Designing a nanobody against a DUF2190 family protein

The target was a DUF2190 family protein from Comamonadaceae, and the sequence used may represent one domain of it. Its binding site lay mostly in loops, with a few strand residues, and combined acidic side chains with small residues and a little nonpolar surface.

Target sequence: MTALNKDRTTPQRAADLVADPLAAGVVIFAGSMYVLDGLGNATPATADAAKPVRAVARKRSVQAEGDEQCDGAIGCFRFDNSEGGTAITRVHIGANAFAIDDQTVANAGTCIAGVILDVDEQGVWVRIGTRVPVEAGLAP

Starting nanobody (VHH) sequence: QVQLQESGGGLVQPGGSLRLSCAASGSIASMSYLGWYRQPPGKQREWVATIFSGGTAVYADSVKGRFAISRDNAKNTVYLQMNDLKPEDTAVYYCNARRRRAKSWGQGTQVTVSS

This is the structural model for those sequences.
């Protein structure tokens, strides 16, 4: 009843580039992780963000200086590791990374950054914009 | 750079409790995380607990269920409530704070759990 009965010209775009309106008063630095707030506006990632990381900023944006949007990239990026027992190690590969600020990830938290691809002494590679379900008997 | 000062250590019998405090010379609200480490006699410093800016706390397995980390941003202080203390908890306890790439350590406070 709502199915197509002829061919559709479906618009297409690149999957890895986005642009989001800036939240009031924010500064988003190039290379940083950002989230969308409750109004769908870009704001820096924090450990207490309610939504997962949206993208990595491709350039600096300062709302108070007249910037209207944050240009973001979705992909695999390397961020700083946290320390101590929150540090990501090879046993966490394939689980969710959590943003604890706009450049650092941990093995626990609430703000999902993406799926952990790899970890080394320089940091943690994260597939931004991805996540895995948290199920009984699975690592986070 | 923020200066950190621990207090609240002392001598306690097994099964007892202590509350450690770590007073910061500046705002802790903007710090990525705050944590406690400890150095047992003759051993390397080991991680105990971390609290993130959003309030999520993570603990070493050896202290889960016995220790609780908390923060009071208005007083610029982080706490470690230590319950059911055991002799193996004897150590110098250090407070640690990080903002982006800047790290600060306190001077340490001695905790001794002894019969």
């Amino acid at each position: 009843m709502t199915a197509l009965n002829k061919d559709r010209t479906t618009p297409q775009r690149a999957a890895d580039l986005v642009a989001d309106p800036l939240a009031a008063g924010v500064v988003i630095f190039a290379g940083s992780m950002y989230v969308l707030d409750g109004l769908g506006n870009a704001t820096p990632a924090t450990a207490d963000a309610a939504k997962p990381v949206r993208a990595v900023a491709r350039k600096r944006s300062v709302q108070a200086e007249g910037d209207e949007q944050c240009d973001g990239a979705i992909g695999c990026f390397r961020f700083d590791n946290s320390e101590g027992g929150t540090a990501i190690t090879r046993v966490h590969i394939g689980a969710n990374a959590f943003a604890i600020d706009d450049q650092t990830v941990a093995n626990a938290g609430t703000c999902i950054a993406g799926v952990i691809l790899d970890v080394d002494e320089q940091g943690v590679w994260v597939r931004i914009g991805t996540r895995v379900p948290v199920e009984a008997g699975l690592a986070p | 750079q923020v200066q950190l000062q621990e207090s609240g250590g002392g001598l306690v019998q097994p099964g007892g409790s202590l509350r450690l405090s770590c007073a910061a010379s500046g705002s802790i609200a903007s710090m990525s995380y705050l944590g406690w480490y400890r150095q047992p006699p003759g051993k390397q410093r080991e991680w105990v607990a971390t609290i993130f800016s959003g309030g999520t706390a993570v603990y070493a397995d050896s202290v889960k269920g016995r220790f609780a980390i908390s923060r009071d941003n208005a007083k610029n202080t982080v706490y470690l409530q230590m319950n059911d203390l055991k002799p193996e908890d004897t150590a110098v306890y250090y407070c640690n704070a990080r903002r982006r790439r800047a790290k600060s350590w306190g001077q340490g406070t001695q905790v001794t759990v002894s019969s």

Every structure and binding outcome described here was predicted by computation, and none was measured. Residues are numbered sequentially along each chain, without an antibody numbering scheme.

In the starting design, the binder's CDR3 formed salt bridges from Arg98 and Lys103 to target Glu83, from Arg100 to target Asp102, and from Arg101 to target Asp80. In CDR1, Ser32 hydrogen-bonded to target Asp101, and Tyr33 lay against target Glu83 and Ile100. Thr50, Phe52 and Val58 of CDR2 gathered around target Thr86, while framework Trp47 covered target Gly84 and Gly85. Each mutant was made from, and compared with, the best design so far, called the incumbent.

The first mutant combined Ser32→Ala in CDR1 with Arg101→Lys in CDR3, and its predicted affinity was lower. Alanine lacks the hydroxyl that had bonded to target Asp101, and lysine keeps the charge but not the shape of the arginine that had paired with target Asp80. The complex could not be modelled reliably, so the new contacts were unknown, and neither substitution could be singled out.

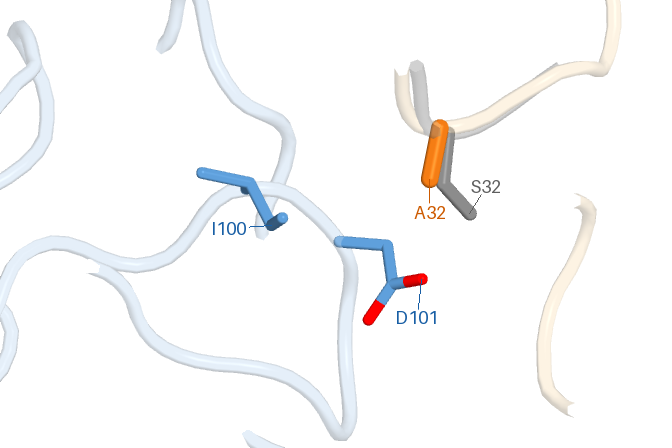
Ser32→Ala is shown beside target Ile100 and Asp101, with the old side chain in gray, the new one in orange and target residues in blue. In every panel, a dashed line is a polar contact in that particular model; the description keeps to bonds found in a majority of the models.

Tyr33→Leu in CDR1 came together with Ala102→Val in CDR3, and computed binding went up. Leucine gave up the tyrosine's hydrogen bond and packing with target Glu83 but stayed against target Ile100, a natural partner for an aliphatic side chain. Binder Arg98 also settled against Glu83. Binder residue 102 made no lasting target contact in either form, which pointed toward position 33 without isolating it. This mutant became the incumbent, and both substitutions were carried forward.

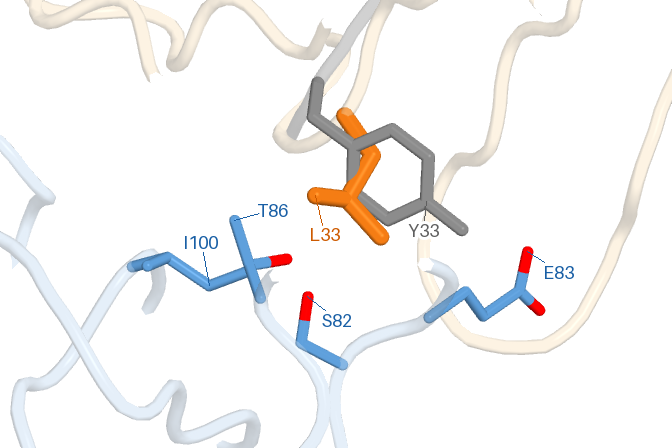
Tyr33→Leu is shown with target Ser82, Glu83, Thr86 and Ile100.

Gly54→Thr in CDR2 was predicted to weaken binding greatly. The glycine had only grazed target Ala47 and Asp48, and the mutant could not be placed on the target with confidence. A branched side chain may have crowded this spot or disturbed a backbone shape that glycine adopts easily.

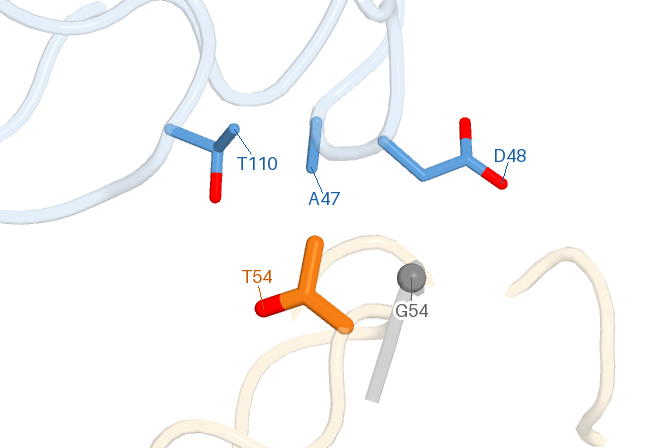
Gly54→Thr is shown near target Ala47, Asp48 and Thr110.

With Leu33→Ile in CDR1, predicted affinity was about the same. Isoleucine kept the contact with target Ile100 and added target Ser82, while binder Ser32 lost its own packing against Ile100. The two isomers seemed to serve similarly, and leucine stayed.

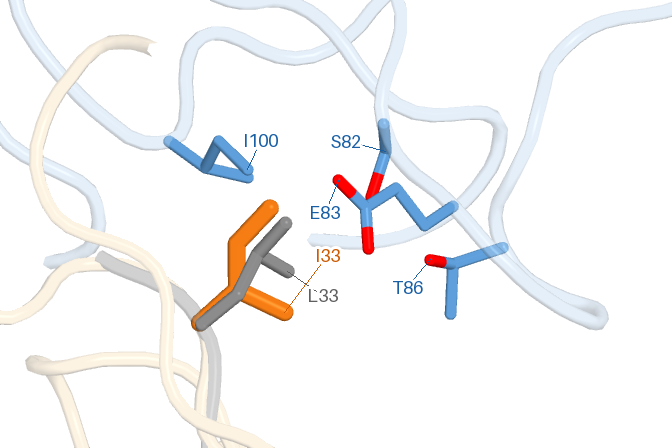
Leu33→Ile is shown among target Ser82, Glu83, Thr86 and Ile100.

Phe52→Ile in CDR2 was predicted to strengthen binding. The ring had rested on target Thr86, Ile100 and Gly109, and isoleucine kept the first two while exchanging Gly109 for Ala108. Binder Thr56 now reached Gly109, and binder Arg100 regained its salt bridge to target Asp102. In return, binder Ser32 let go of target Asp101, and binder Arg98 lost its packing against target Glu83. The smaller hydrophobic side chain may have let CDR2 fit more closely. This mutant became the incumbent.

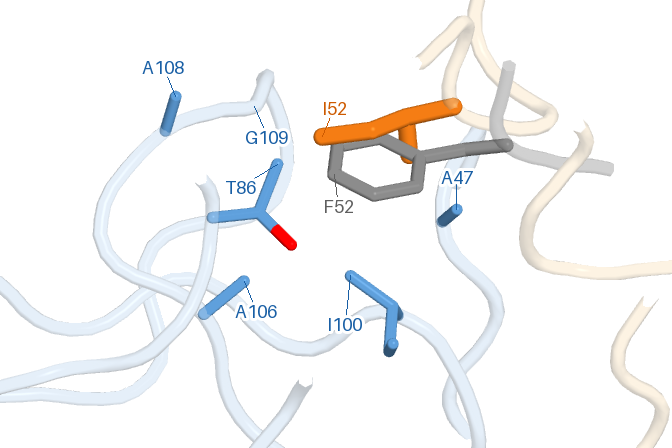
Phe52→Ile is shown with target residues including Thr86, Ile100, Ala108 and Gly109.

The mutant with Gly54→Asn in CDR2 ranked lower. Where glycine had hardly met the target, asparagine packed against target Ala47 and Asp48 and hydrogen-bonded to the Ala47 backbone and to target Thr110. However, binder Ile52 came away from target Ala108, and binder Thr56 from target Gly109. The new polar contacts apparently did not repay the disturbance to the rest of the loop.

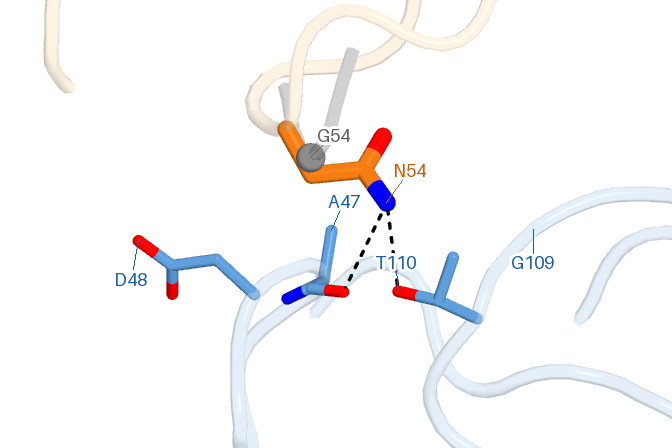
Gly54→Asn is shown beside target Ala47, Asp48, Gly109 and Thr110.

When Ser32→Ile in CDR1 was paired with Val58→Ser in CDR2, computed binding went down sharply. At position 32, contact spread from target Ile100 to include Asp101 and Thr104. At position 58, valine's packing against target Thr86 gave way to a glancing contact with Gly85 and Thr86. Binder Leu33, Ser53 and Arg98 gained contacts, but binder Ile52 lost target Ala108 and binder Arg100 lost its salt bridge. Uncovering Thr86 was a plausible cost, though the two substitutions could not be separated.

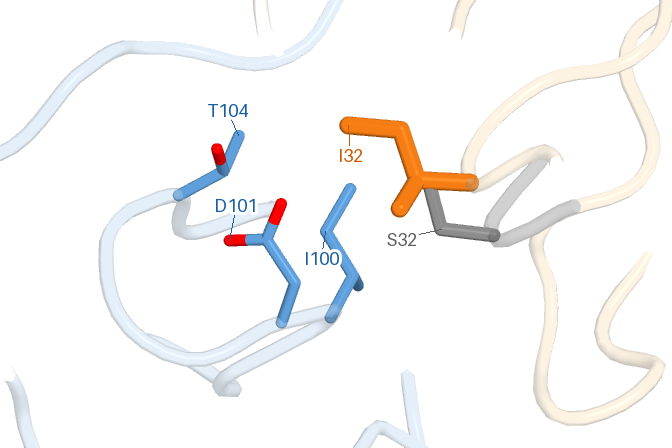
Ser32→Ile is shown with target Ile100, Asp101 and Thr104.

Ser32→Thr in CDR1 left computed binding essentially unchanged. Threonine touched target Ile100, as serine had, and also reached target Asp101, while binder Ile52 lost target Ala108. Gain and loss may have cancelled, and serine was retained.

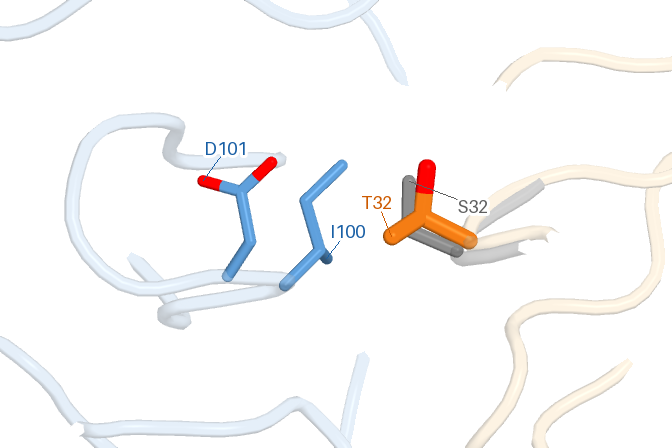
Ser32→Thr is shown next to target Ile100 and Asp101.

Arg101→Thr in CDR3 was predicted to diminish binding. The short, neutral threonine could not replace the salt bridge to target Asp80 and found no stable partner. Binder Leu33, Ile52 and Arg98 also lost contacts with target Glu83, Ile100 and Asn81, respectively, suggesting that the bridge had helped to seat the wider interface.

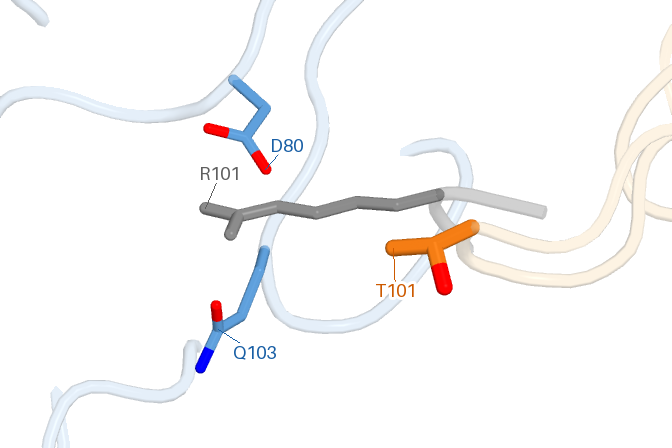
Arg101→Thr is shown with target Asp80 and Gln103.

For Arg98→Ile, also in CDR3, predicted affinity was far lower. Arginine had formed both a salt bridge with target Glu83 and a hydrogen bond to the backbone of target Asn81. Isoleucine merely lay against Glu83, and binder Leu33, which touched that glutamate in the incumbent, no longer did. A hydrocarbon was probably a poor replacement for the carboxylate's charged partner.

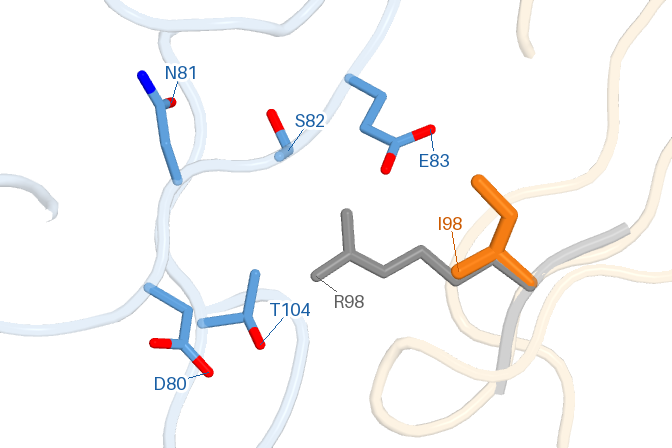
Arg98→Ile is shown with target Asp80, Asn81, Ser82, Glu83 and Thr104.

At the same position, Arg98→Tyr ranked lower than the incumbent. Tyrosine reproduced neither of arginine's polar interactions and only brushed target Ile100, Asp101 and Thr104. Binder Ser32 gained a hydrogen bond to the backbone of target Ile100, but binder Leu33, Ile52 and Val58 all lost packing. Together, the two replacements suggested that this position depended on arginine's charge and hydrogen bonding.

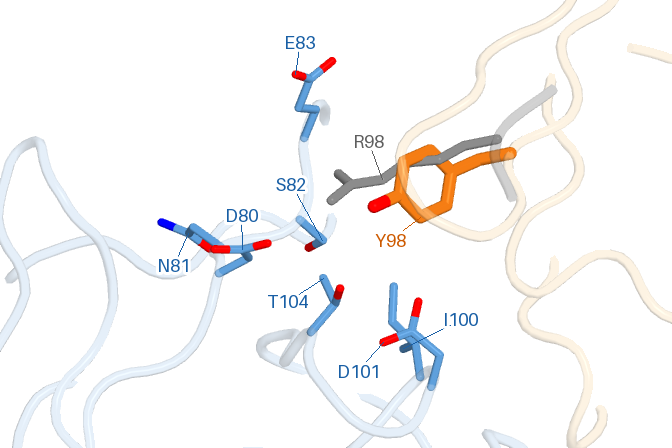
Arg98→Tyr is shown with target residues including Asn81, Glu83, Ile100, Asp101 and Thr104.

Ser53→Thr in CDR2 made little difference to predicted affinity. Serine had scarcely reached target Ala47, whereas threonine packed against both Ala47 and Asp48. The salt bridge from binder Arg100 to target Asp102 disappeared, perhaps offsetting that gain, and the incumbent stood.

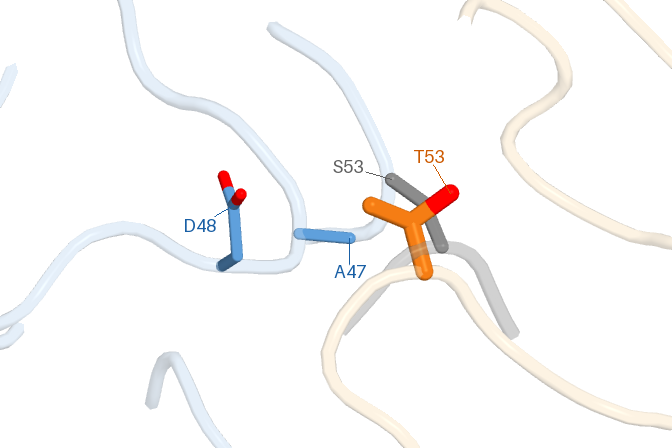
Ser53→Thr is shown beside target Ala47 and Asp48.

With Leu33→Arg in CDR1, computed binding went down steeply. Leucine had been nestled against target Glu83 and Ile100, and no dependable model of the mutant complex emerged. Despite the nearby acid, a long, charged side chain probably did not suit a space bordered by the target's isoleucine.

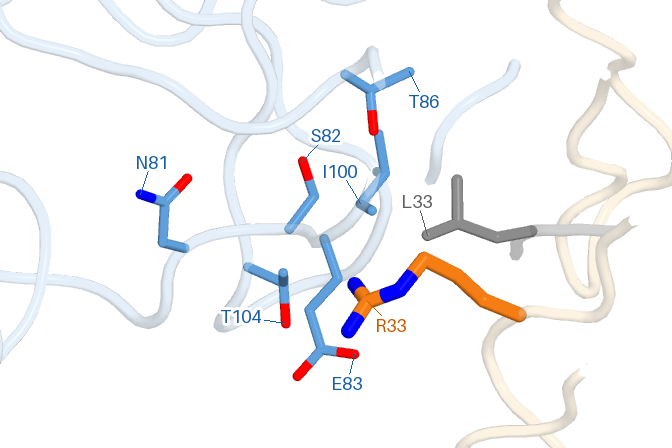
Leu33→Arg is shown with target residues including Glu83, Thr86 and Ile100.

Thr56→Leu in CDR2 was predicted to weaken binding. Leucine added target Ala108 to the existing contact with Gly109, but binder Ile52 lost target Thr86 and binder Leu33 lost target Glu83. The extra bulk may have displaced more useful packing elsewhere.

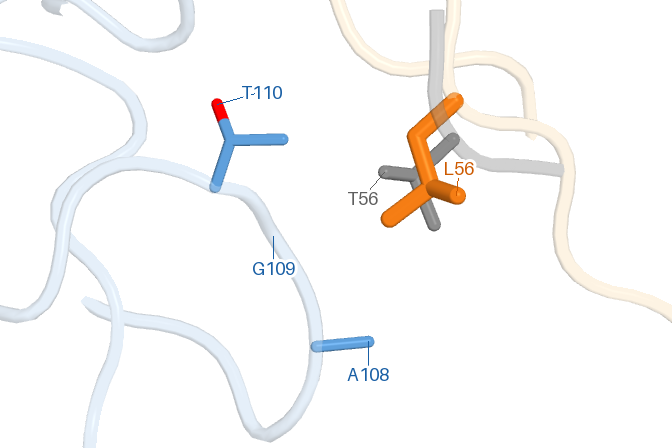
Thr56→Leu is shown near target Ala108, Gly109 and Thr110.

The mutant carrying Leu33→Asn in CDR1 ranked far lower. Its placement was too uncertain to show what replaced leucine's contacts with target Glu83 and Ile100. Because asparagine is close to leucine in size, polarity was the likelier problem, consistent with the tolerance of isoleucine and the poor result for arginine.

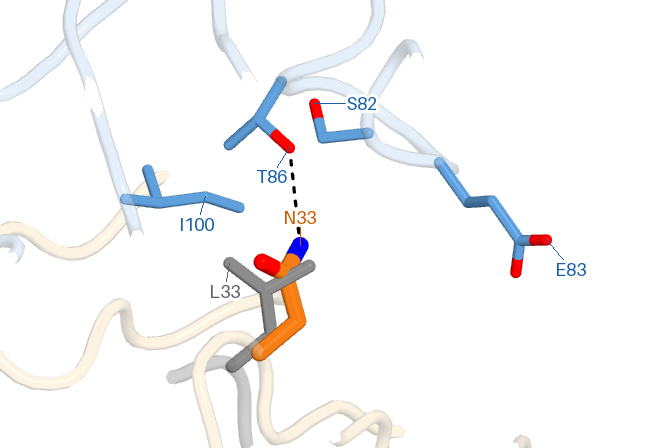
Leu33→Asn is shown among target Ser82, Glu83, Thr86 and Ile100.

Ser53→Arg in CDR2 was predicted to boost binding. In place of serine's faint contact with target Ala47, arginine lay along target Thr46, Ala47 and Asp48 and formed a salt bridge with the aspartate. Since threonine had added packing here without benefit, the charge and longer reach probably made the difference. This mutant became the incumbent.

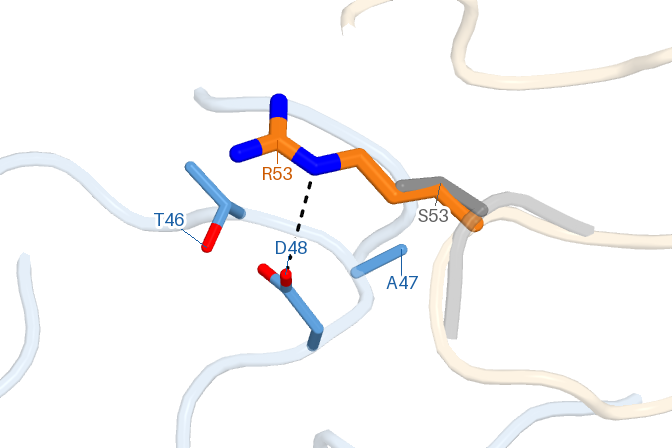
Ser53→Arg is shown with target Thr46, Ala47 and Asp48.

Gly54→Asn was then made in this new background, and predicted affinity was lower. Glycine had only skimmed target Asp48, while asparagine again packed against target Ala47 and Asp48 and hydrogen-bonded to Thr110. Binder Arg53 lost its packing against Ala47 and Asp48, and binder Thr56 lost target Gly109. As before, a side chain here seemed to gain contacts at its neighbours' expense.

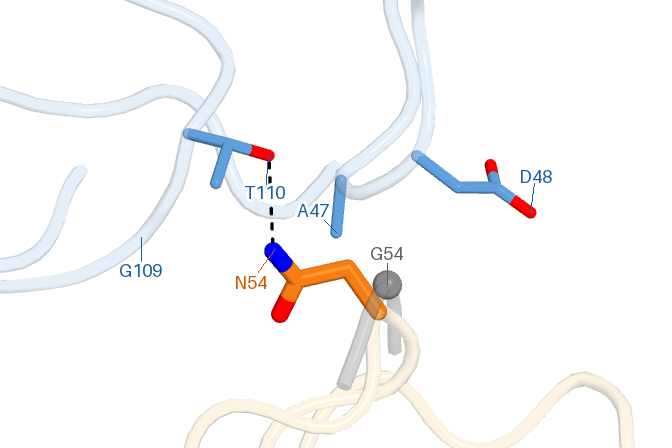
Gly54→Asn is shown with target Ala47, Asp48, Gly109 and Thr110.

After Val58→Thr in CDR2, computed binding went down. Both residues packed against target Thr86, so the contacts did not explain the result. Threonine replaces one of valine's methyl groups with a hydroxyl, which may have been costly to shield from water.

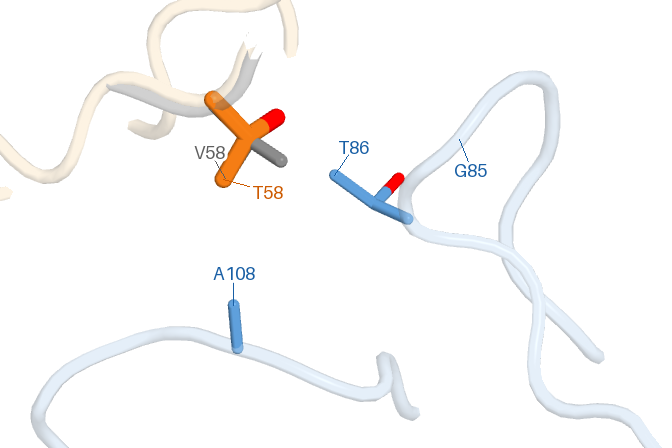
Val58→Thr is shown beside target Gly85, Thr86 and Ala108.

The best design overall carried Tyr33→Leu, Phe52→Ile, Ser53→Arg and Ala102→Val. It ranked far higher than the starting nanobody, and its interface was predicted with confidence.

Final nanobody sequence: QVQLQESGGGLVQPGGSLRLSCAASGSIASMSLLGWYRQPPGKQREWVATIIRGGTAVYADSVKGRFAISRDNAKNTVYLQMNDLKPEDTAVYYCNARRRRVKSWGQGTQVTVSS

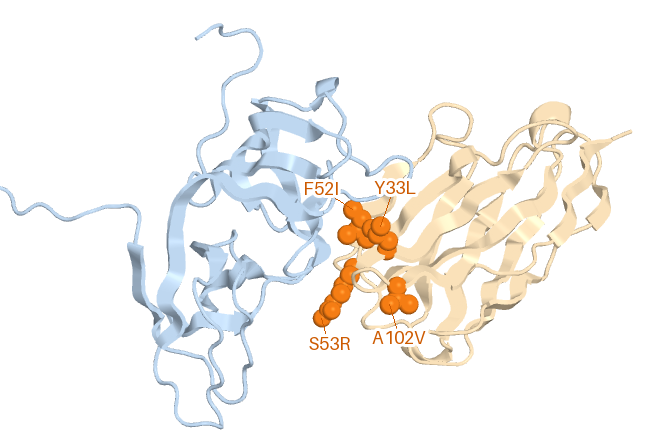
The whole final complex is shown with the target in pale blue, the binder in pale orange and the side chains that differ from the start as orange spheres.

Against this target, the predictions favored a binder that met the acidic residues with long, positive side chains: Arg53 for target Asp48, Arg98 for target Glu83 and the Asn81 backbone, and Arg101 for target Asp80. Binder Arg100 and Lys103 supplied further salt bridges, and Trp47 and Thr50 further packing, although these were never varied. The predictions also favored moderately sized aliphatic residues against target Ile100 and Thr86, namely leucine or isoleucine at binder position 33, isoleucine at 52 and valine at 58. Serine and threonine served about equally at 32.

The binder changes to avoid, by the same predictions, were neutral replacements for Arg98 or Arg101, a charged or strongly polar residue at 33, a hydroxyl at 58, added bulk at 56, and a side chain in place of Gly54. Extra contacts alone were often no help to predicted binding, especially when they came at the cost of existing packing or salt bridges.